# Variants of a minibinder against a Burkholderiales restriction endonuclease subunit S

Target, restriction endonuclease subunit S from Burkholderiales (possibly a single domain): MNDAALKMKLGDLAHIRAGHPFRGAVEAFPEGAVAVVQMKDILPGEGVDWSSAVRTELVGRKEPDWLSGGDLLFVSRGSRYFAVCIDSPPAPAVCGPHLFHLTVKARERLMPAFLAWMVGQGPVQRQLQQAASGSLQLSVTRQALEALEIPLPPLATQRFVTDLAAAAARERAVLTALIQNRELQLEALASALASGQPMNLT

Starting binder, 80 residues: SIKKYIKKFLAYNEKIQEFIKIDKLPDKKILKAVEKKIKEIEEKKEKLKKGDASEEESVKLLLEIIELTIEILEEILKEQ

This is the structural model for those sequences.
Amino acid sequence: MNDAALKMKLGDLAHIRAGHPFRGAVEAFPEGAVAVVQMKDILPGEGVDWSSAVRTELVGRKEPDWLSGGDLLFVSRGSRYFAVCIDSPPAPAVCGPHLFHLTVKARERLMPAFLAWMVGQGPVQRQLQQAASGSLQLSVTRQALEALEIPLPPLATQRFVTDLAAAAARERAVLTALIQNRELQLEALASALASGQPMNLT
Amino acid sequence: SIKKYIKKFLAYNEKIQEFIKIDKLPDKKILKAVEKKIKEIEEKKEKLKKGDASEEESVKLLLEIIELTIEILEEILKEQ
Repeated sequence: MNDAALKMKLGDLAHIRAGHPFRGAVEAFPEGAVAVVQMKDILPGEGVDWSSAVRTELVGRKEPDWLSGGDLLFVSRGSRYFAVCIDSPPAPAVCGPHLFHLTVKARERLMPAFLAWMVGQGPVQRQLQQAASGSLQLSVTRQALEALEIPLPPLATQRFVTDLAAAAARERAVLTALIQNRELQLEALASALASGQPMNLT
Repeated sequence: SIKKYIKKFLAYNEKIQEFIKIDKLPDKKILKAVEKKIKEIEEKKEKLKKGDASEEESVKLLLEIIELTIEILEEILKEQ
């Protein structure tokens, strides 16, 4: 049997919507019922920092484009392009106009976490870079997102790679913290030496 | 196939295990806190290296070894 890899356009796999069209800067109300996810609240490779998300009240008659757990947010931060898969929001939530909101059409064929991971990988990143190179602003349009070709391996493969990627990210975080702790120890030693404190090494 | 990637990821994890052994385990407090997890890792590595496990079981064993290794590193970080 021929082993041609299945690929599908992102526009056929997910609904893609622009973020909520605020009339100006997002007005903060500490008691606001709605969380607004902005670019500053996105943690690459992790998700949303909900504690930093501004609270507000939405006005208008249209039903908002609510975020749900397992949705994705696509980010263009300078020349960096990535997606995050979000957990269930702690309150009704929307995203700002500089983000794209993606909802996977059939989760039995495409895991949201796999999509977020795959968007960050070379095959999709090359497509994003090519799409952006035709613009002086290096921006990616909704049409360019819809045209992305996404590899669609079996669900078992999607689960394996996402589980391993999540484990590797936690592993990296702990190893990074250990390295930083050693650096802090050396900084403390340098401060002690600079202050003239005696050190008994015997 | 997934099997060759499992082998590579296990080899990477074993380098982390060697770091833990050489650098951290001489500290008796750390050793006492993690010795049970070290035994569990070795048991799961034996099963994985024996080669009788299905691909699904091999994936499960690999992820369990990685998780146990992370828990040991978290314990080490906590004690610093």

The site is a helical stretch of the target, running from Ala156 to Gln185. Phe160 and Leu164 form a hydrophobic patch at one end. In the middle, the small Ala167 and Ala168 lie beside the charged Arg170 and Glu171. Val174, Leu175, Ala177 and Leu178 form a second hydrophobic patch, followed by Asn181 and Arg182. All structures and binding effects described here are inferred by computation, not observed in experiments.

The starting binder meets the site with helices 1 and 3. From helix 1, Ile2 and Phe9 cover the first patch, Ile16 lies against target Glu171 and Leu175, and Asp23 and Lys24 sit near target Arg182. From helix 3, Val59, Leu63, Glu67, Ile70, Leu73 and Leu77 follow the length of the site, and the terminal Gln80 hydrogen-bonds to target Asn181. Each mutant is made from, and compared with, the best design so far, called the reference.

1. E67V+E74D underperforms the reference in silico. In binder helix 3, Glu67 forms a salt bridge with target Arg170, and Glu74 grazes target Val174. Valine cannot keep the charge pair, and aspartate has a shorter reach than glutamate. The mutant cannot be placed reliably on the target, and this comparison does not separate the two changes.

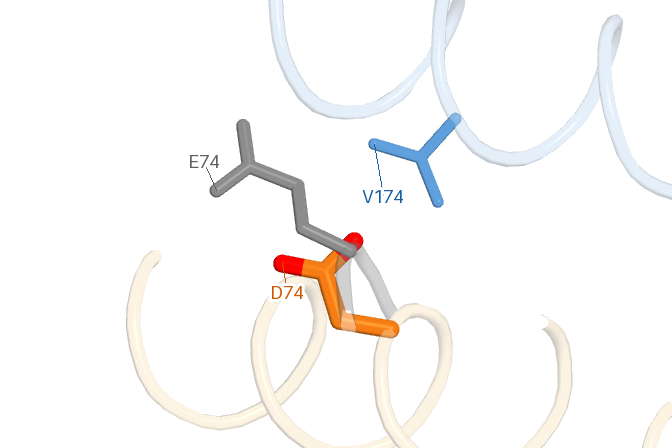
The E74D change beside target Val174, with the old side chain in gray, the new one in orange and the target residue in blue. Only one of the repeated predictions is pictured each time, with dashes for its possible hydrogen bonds; the text counts only contacts that most of the models share.

2. L62I performs about the same as the reference in silico and is not retained. Neither leucine nor isoleucine at this helix 3 position makes a consistent target contact. Elsewhere, binder Tyr5 takes over from Phe9 against target Leu164, so the modelled interface trades one aromatic contact for another with no evident net effect.

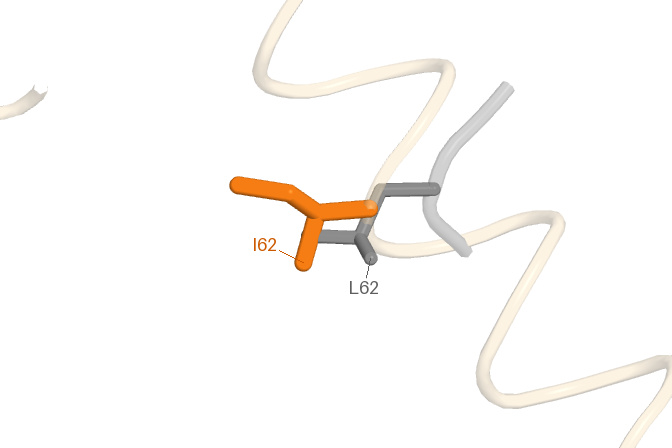
The L62I change, with no target residue near enough to be drawn.

3. On its own, E74D underperforms in silico. Binder Glu74 only brushes target Val174, yet shortening it by one methylene leaves no dependable model of the complex. Since the charge is unchanged, reach may matter, perhaps toward target Arg170, as may the lower helix propensity of aspartate. This change could account for the result of mutant 1, leaving the cost of E67V unknown.

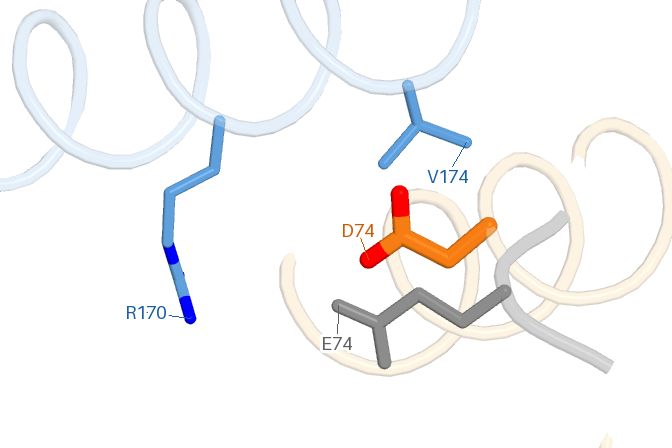
The E74D mutant laid onto the reference pose, with target Arg170 and Val174.

4. The double mutant A33D+V34I underperforms in silico. Both positions lie in binder helix 2 and have no persistent contact with the target, but the mutant's placement becomes uncertain. The contacts do not explain this result. An indirect effect on the binder's own fold is possible.

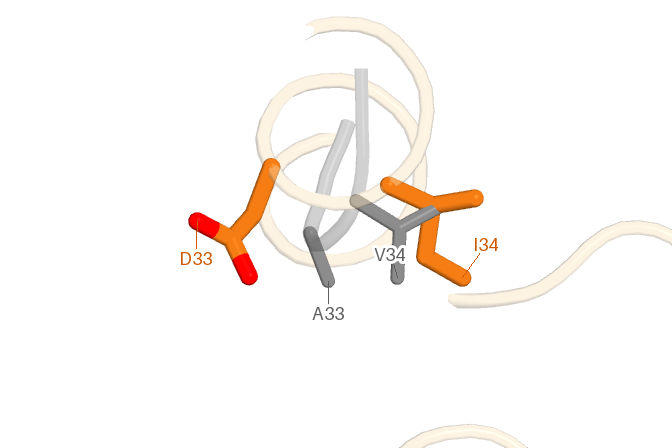
The A33D+V34I mutant laid onto the reference pose, with no target residue near enough to be drawn.

5. With E74F+L77V, the binder underperforms in silico. Near the end of helix 3, Leu77 rests on target Ala177 and Leu178, while Glu74 lies at the edge of target Val174. No reliable arrangement is predicted for the mutant. Valine may cover the second patch less well, and phenylalanine puts a bulky ring in place of a charge, so either could contribute.

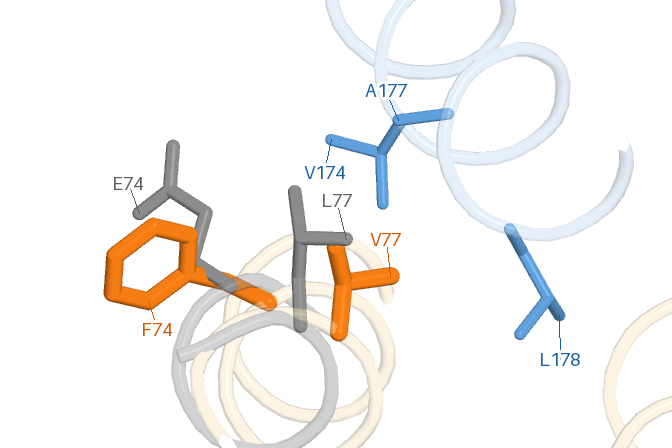
The E74F+L77V changes with target Val174, Ala177 and Leu178.

6. I76V underperforms the reference in silico. Ile76, in binder helix 3, makes only a glancing contact with target Leu178, and with valine the complex is no longer modelled with confidence. So light a contact explains little, although the missing methyl group might also support packing within the binder.

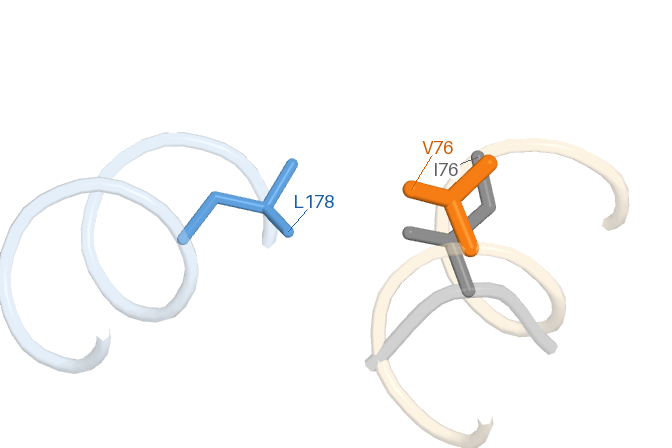
The I76V change beside target Leu178.

7. In silico, I2M+L77K underperforms the reference. The changes affect opposite ends of the interface, where binder Ile2 meets target Phe160 and binder Leu77 meets target Ala177 and Leu178. The mutant has no well-defined position on the target. A charged lysine is plausibly a poor match for a hydrophobic patch, but its effect cannot be separated from that of the flexible methionine.

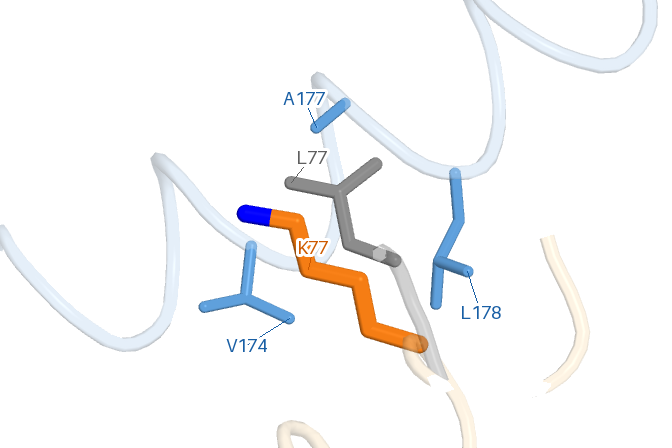
The L77K change with target Val174, Ala177 and Leu178.

8. K24Y outperforms the starting binder in silico and becomes the reference. Lys24, in binder helix 1, holds a positive charge close to the similarly charged target Arg182. Tyr24 is neutral and lightly touches target Leu178 and Arg182. Because these new contacts are marginal, relief of repulsion seems a likelier explanation than added packing.

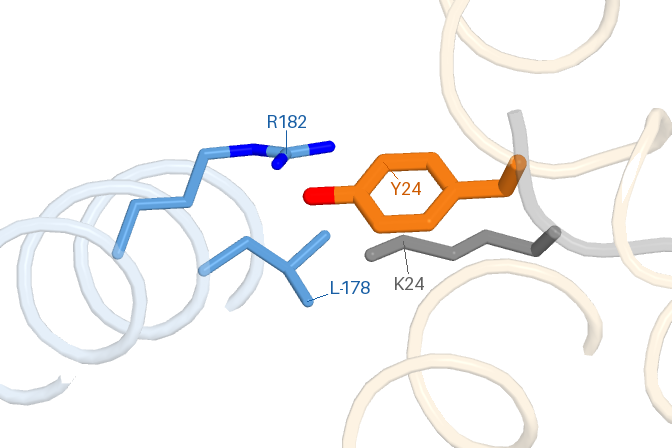
The K24Y change with target Leu178 and Arg182.

9. I70N+L77V underperforms the new reference in silico. Binder Ile70, in the middle of the interface, lies against target Arg170 and Glu171. Asn70 keeps the Glu171 contact and hydrogen-bonds to the backbone of target Ala167, while Val77 still reaches target Ala177 and Leu178. Salt bridges present in the reference, from binder Asp23 to target Arg182 and from binder Glu74 to target Arg170, are lost. The new hydrogen bond apparently does not make up for the reduced nonpolar bulk and these wider shifts.

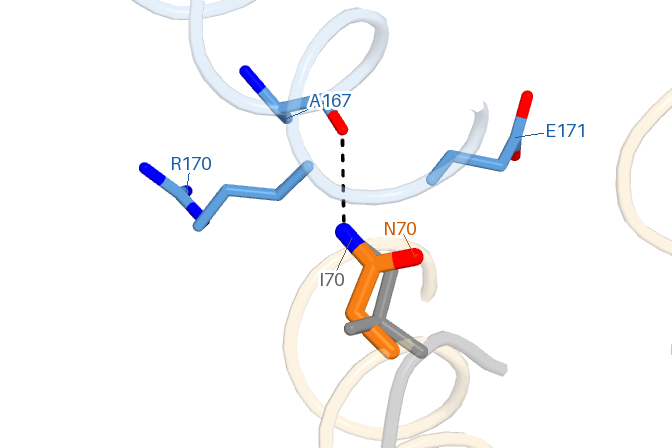
The I70N change with target Ala167, Arg170 and Glu171.

10. L63A+I70M underperforms by a wide margin in silico. In the reference, binder Leu63 contacts target Asp163 and Leu164, and Ile70, two turns further along helix 3, contacts target Arg170 and Glu171. The mutant yields no trustworthy pose. Alanine removes most of one packing side chain and methionine reshapes another, which may loosen the center of the interface.

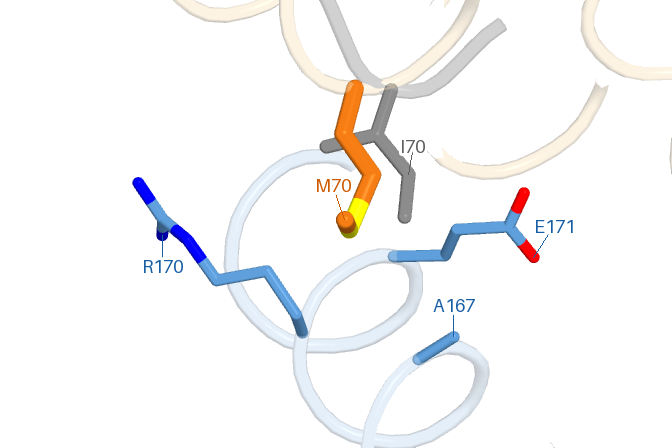
The I70M change with target Ala167, Arg170 and Glu171.

11. The single change I70Y strongly underperforms in silico. Binder Ile70 fits against target Arg170 and Glu171, whereas the tyrosine mutant cannot be positioned with confidence. A long, rigid ring may be too large for this spot and keep helix 3 from lying close to the target.

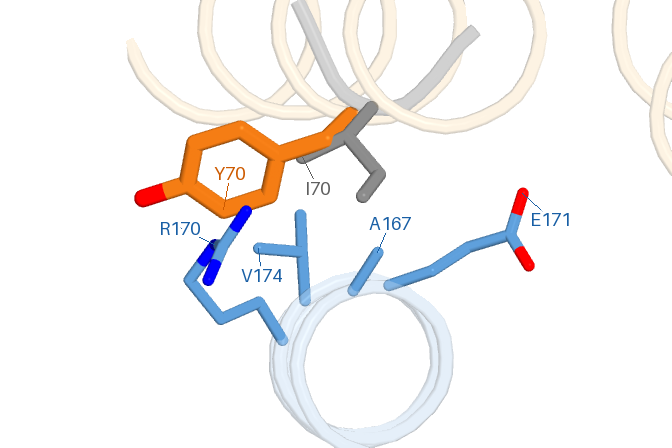
The I70Y change with target Ala167, Arg170, Glu171 and Val174.

12. A binder carrying E67Q+L73Q greatly underperforms in silico. Its Glu67 ordinarily pairs with target Arg170, and its Leu73 covers target Val174 and Leu175. Glutamine removes the charge from the first contact and brings a polar amide into the second, and no reliable complex results. Both are plausible liabilities, but their shares are unknown.

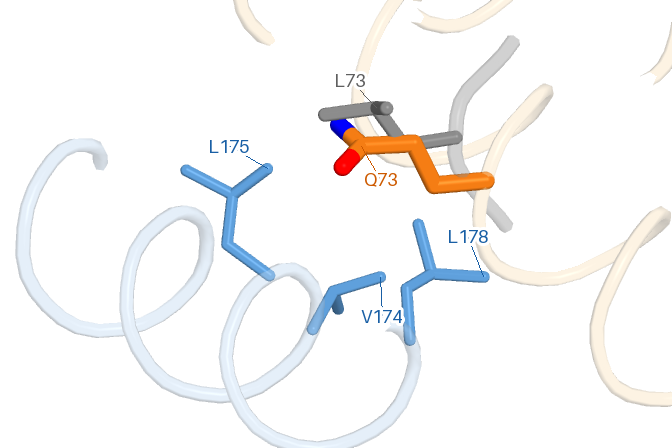
The L73Q change with target Val174, Leu175 and Leu178.

13. V59I is roughly level with the reference in silico and is not carried forward. Val59, early in binder helix 3, sits against target Phe160, and isoleucine does the same. One extra methyl group appears to be tolerated without adding much to the contact.

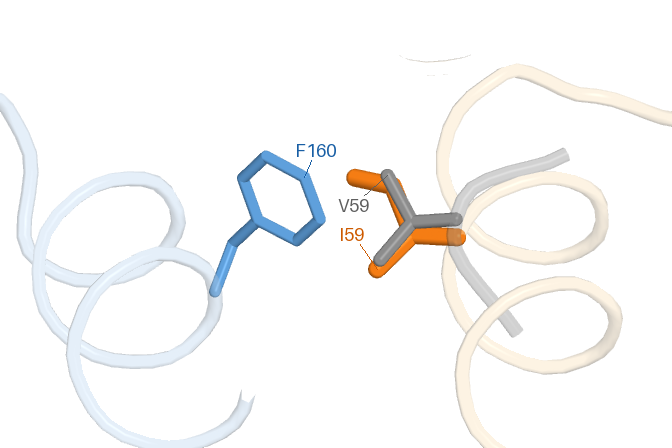
The V59I change beside target Phe160.

14. N13K underperforms in silico. Asn13, in binder helix 1, has no consistent target partner, while Lys13 forms a salt bridge with target Glu171. Binder Leu62 also gains contact with target Phe160. However, binder Leu63 loses target Leu164, and binder Glu74 loses its salt bridge to target Arg170. The new charge pair may come at the expense of the fit along helix 3.

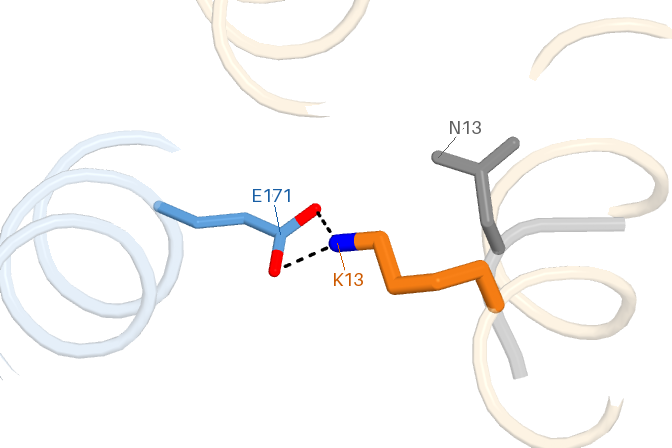
The N13K change beside target Glu171.

15. D23N+L62I outperforms the reference in silico, and both changes join K24Y. In helix 1, the salt bridge from Asp23 to target Arg182 gives way to a faint contact from Asn23, while Ile62, like Leu62, has no regular target partner. Binder Tyr5 gains target Leu164, and binder Ile66 gains target Ala167. Meanwhile, binder Ile2 leaves target Phe160, and binder Phe9 and Leu63 leave target Leu164. The neutral result of L62I in mutant 2 points toward D23N or the combination, but that comparison lacks Tyr24, and the contacts offer no clear cause.

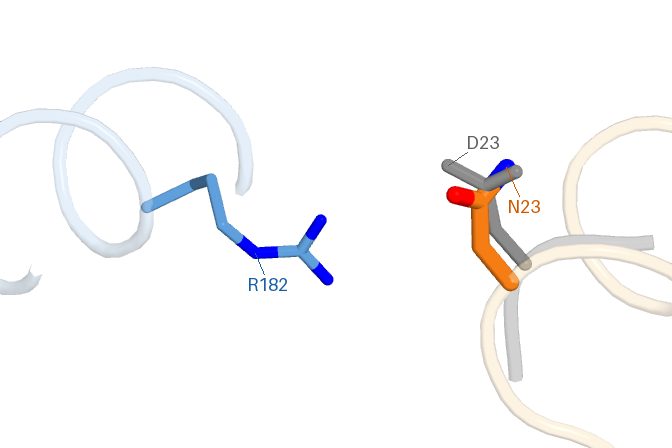
The D23N change beside target Arg182.

16. V59Y outperforms the reference in silico and is retained. Tyr59 keeps the contact that valine makes with target Phe160. In addition, binder Ile62 now reaches Phe160, and binder Leu63 regains target Leu164. Given that isoleucine makes little difference at position 59, the broader aromatic surface of tyrosine may be what helps helix 3 settle around the first patch.

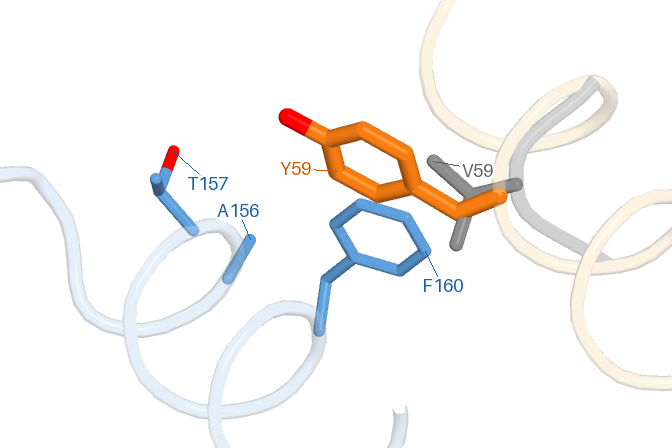
The V59Y change with target Ala156, Thr157 and Phe160.

17. In silico, I70E underperforms the reference severely. Binder Ile70 here contacts target Ala167, Arg170 and Glu171, and with glutamate the binder's placement is unresolved. Although Arg170 offers a positive charge, a carboxylate would also lie near Glu171 and could be partly buried. The position seems to call for compact nonpolar packing against the alanine and the aliphatic portions of the charged residues.

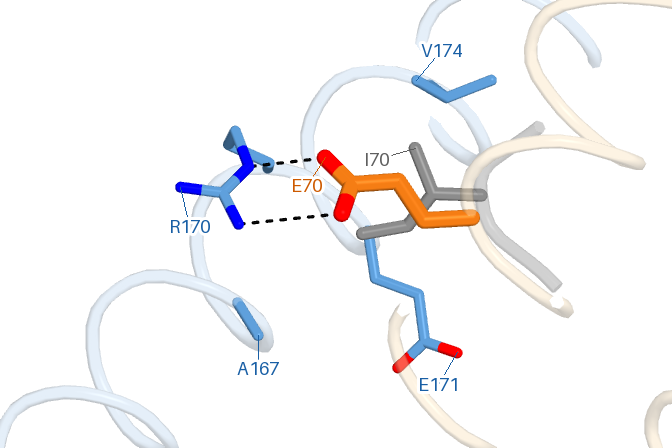
The I70E change with target Ala167, Arg170, Glu171 and Val174.

18. I2F+Y5F outperforms the reference in silico, and both helix 1 changes are kept. Ile2 has no steady partner in the reference, and Phe2 just grazes target Phe160. Tyr5 contacts target Leu164, whereas Phe5 spans both Phe160 and Leu164. Binder Ile66 also extends its contacts to target Leu164, Ala168 and Glu171. Nonpolar rings plausibly suit the first patch, and Phe5 makes the more direct contact, but neither change is tested alone.

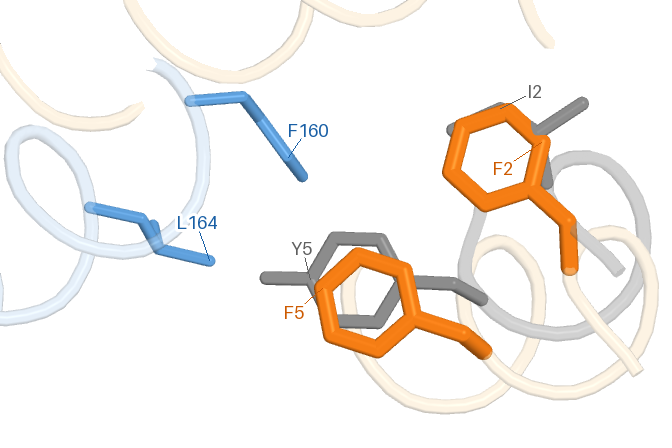
The I2F+Y5F changes with target Phe160 and Leu164.

The best design overall is mutant 18, which carries I2F+Y5F+D23N+K24Y+V59Y+L62I. It outperforms the starting binder by a large margin in silico, and its interface is predicted with confidence.

Final sequence: SFKKFIKKFLAYNEKIQEFIKINYLPDKKILKAVEKKIKEIEEKKEKLKKGDASEEESYKLILEIIELTIEILEEILKEQ

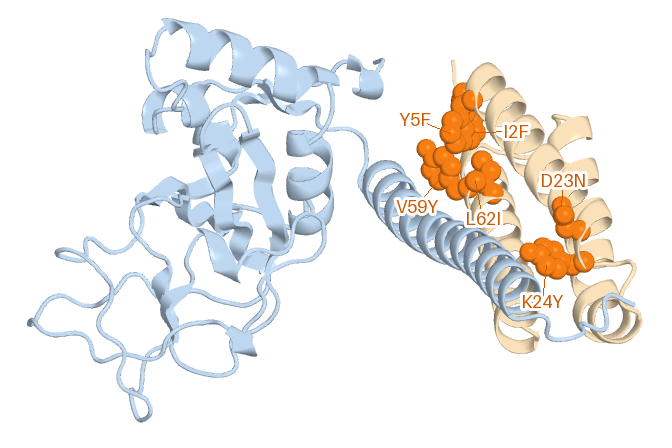
The whole final complex, with the target in pale blue, the binder in pale orange and the side chains that differ from the start as orange spheres.

The predictions favor a binder that lays a continuous hydrophobic face along this helical site, mostly from helix 3. Around target Phe160 and Leu164, they favor aromatic side chains supported by aliphatic ones: binder Phe5 and Tyr59, together with Ile62 and Leu63. In the final model, Tyr59 also rests against and hydrogen-bonds to target Thr157. In the middle of the site, binder Ile66 covers target Ala167 and Ala168, binder Ile16 meets target Glu171, and binder Ile70 lies among target Ala167, Arg170 and Glu171. Isoleucine is preferred at position 70, where tyrosine and glutamate each carry a large predicted penalty, and the double mutants containing asparagine or methionine also underperform.

Over the second patch, from target Val174 to Leu178, the favored designs keep leucines at binder positions 73 and 77, with isoleucine at 76. They also keep Glu67, which pairs with target Arg170, and glutamate rather than aspartate at 74. Near target Arg182, the best design has neutral residues at positions 23 and 24.

The predictions argue against a positive charge beside target Arg182 and against bulky or charged residues at binder position 70. On the weaker evidence of double mutants, they also discourage smaller or polar replacements for binder Leu63, Leu73 and Leu77. A salt bridge is not by itself a sign of better predicted binding, since one mutant gains a bridge and underperforms while another gives one up and outperforms. A new contact is best judged together with its effect on the rest of the modelled interface.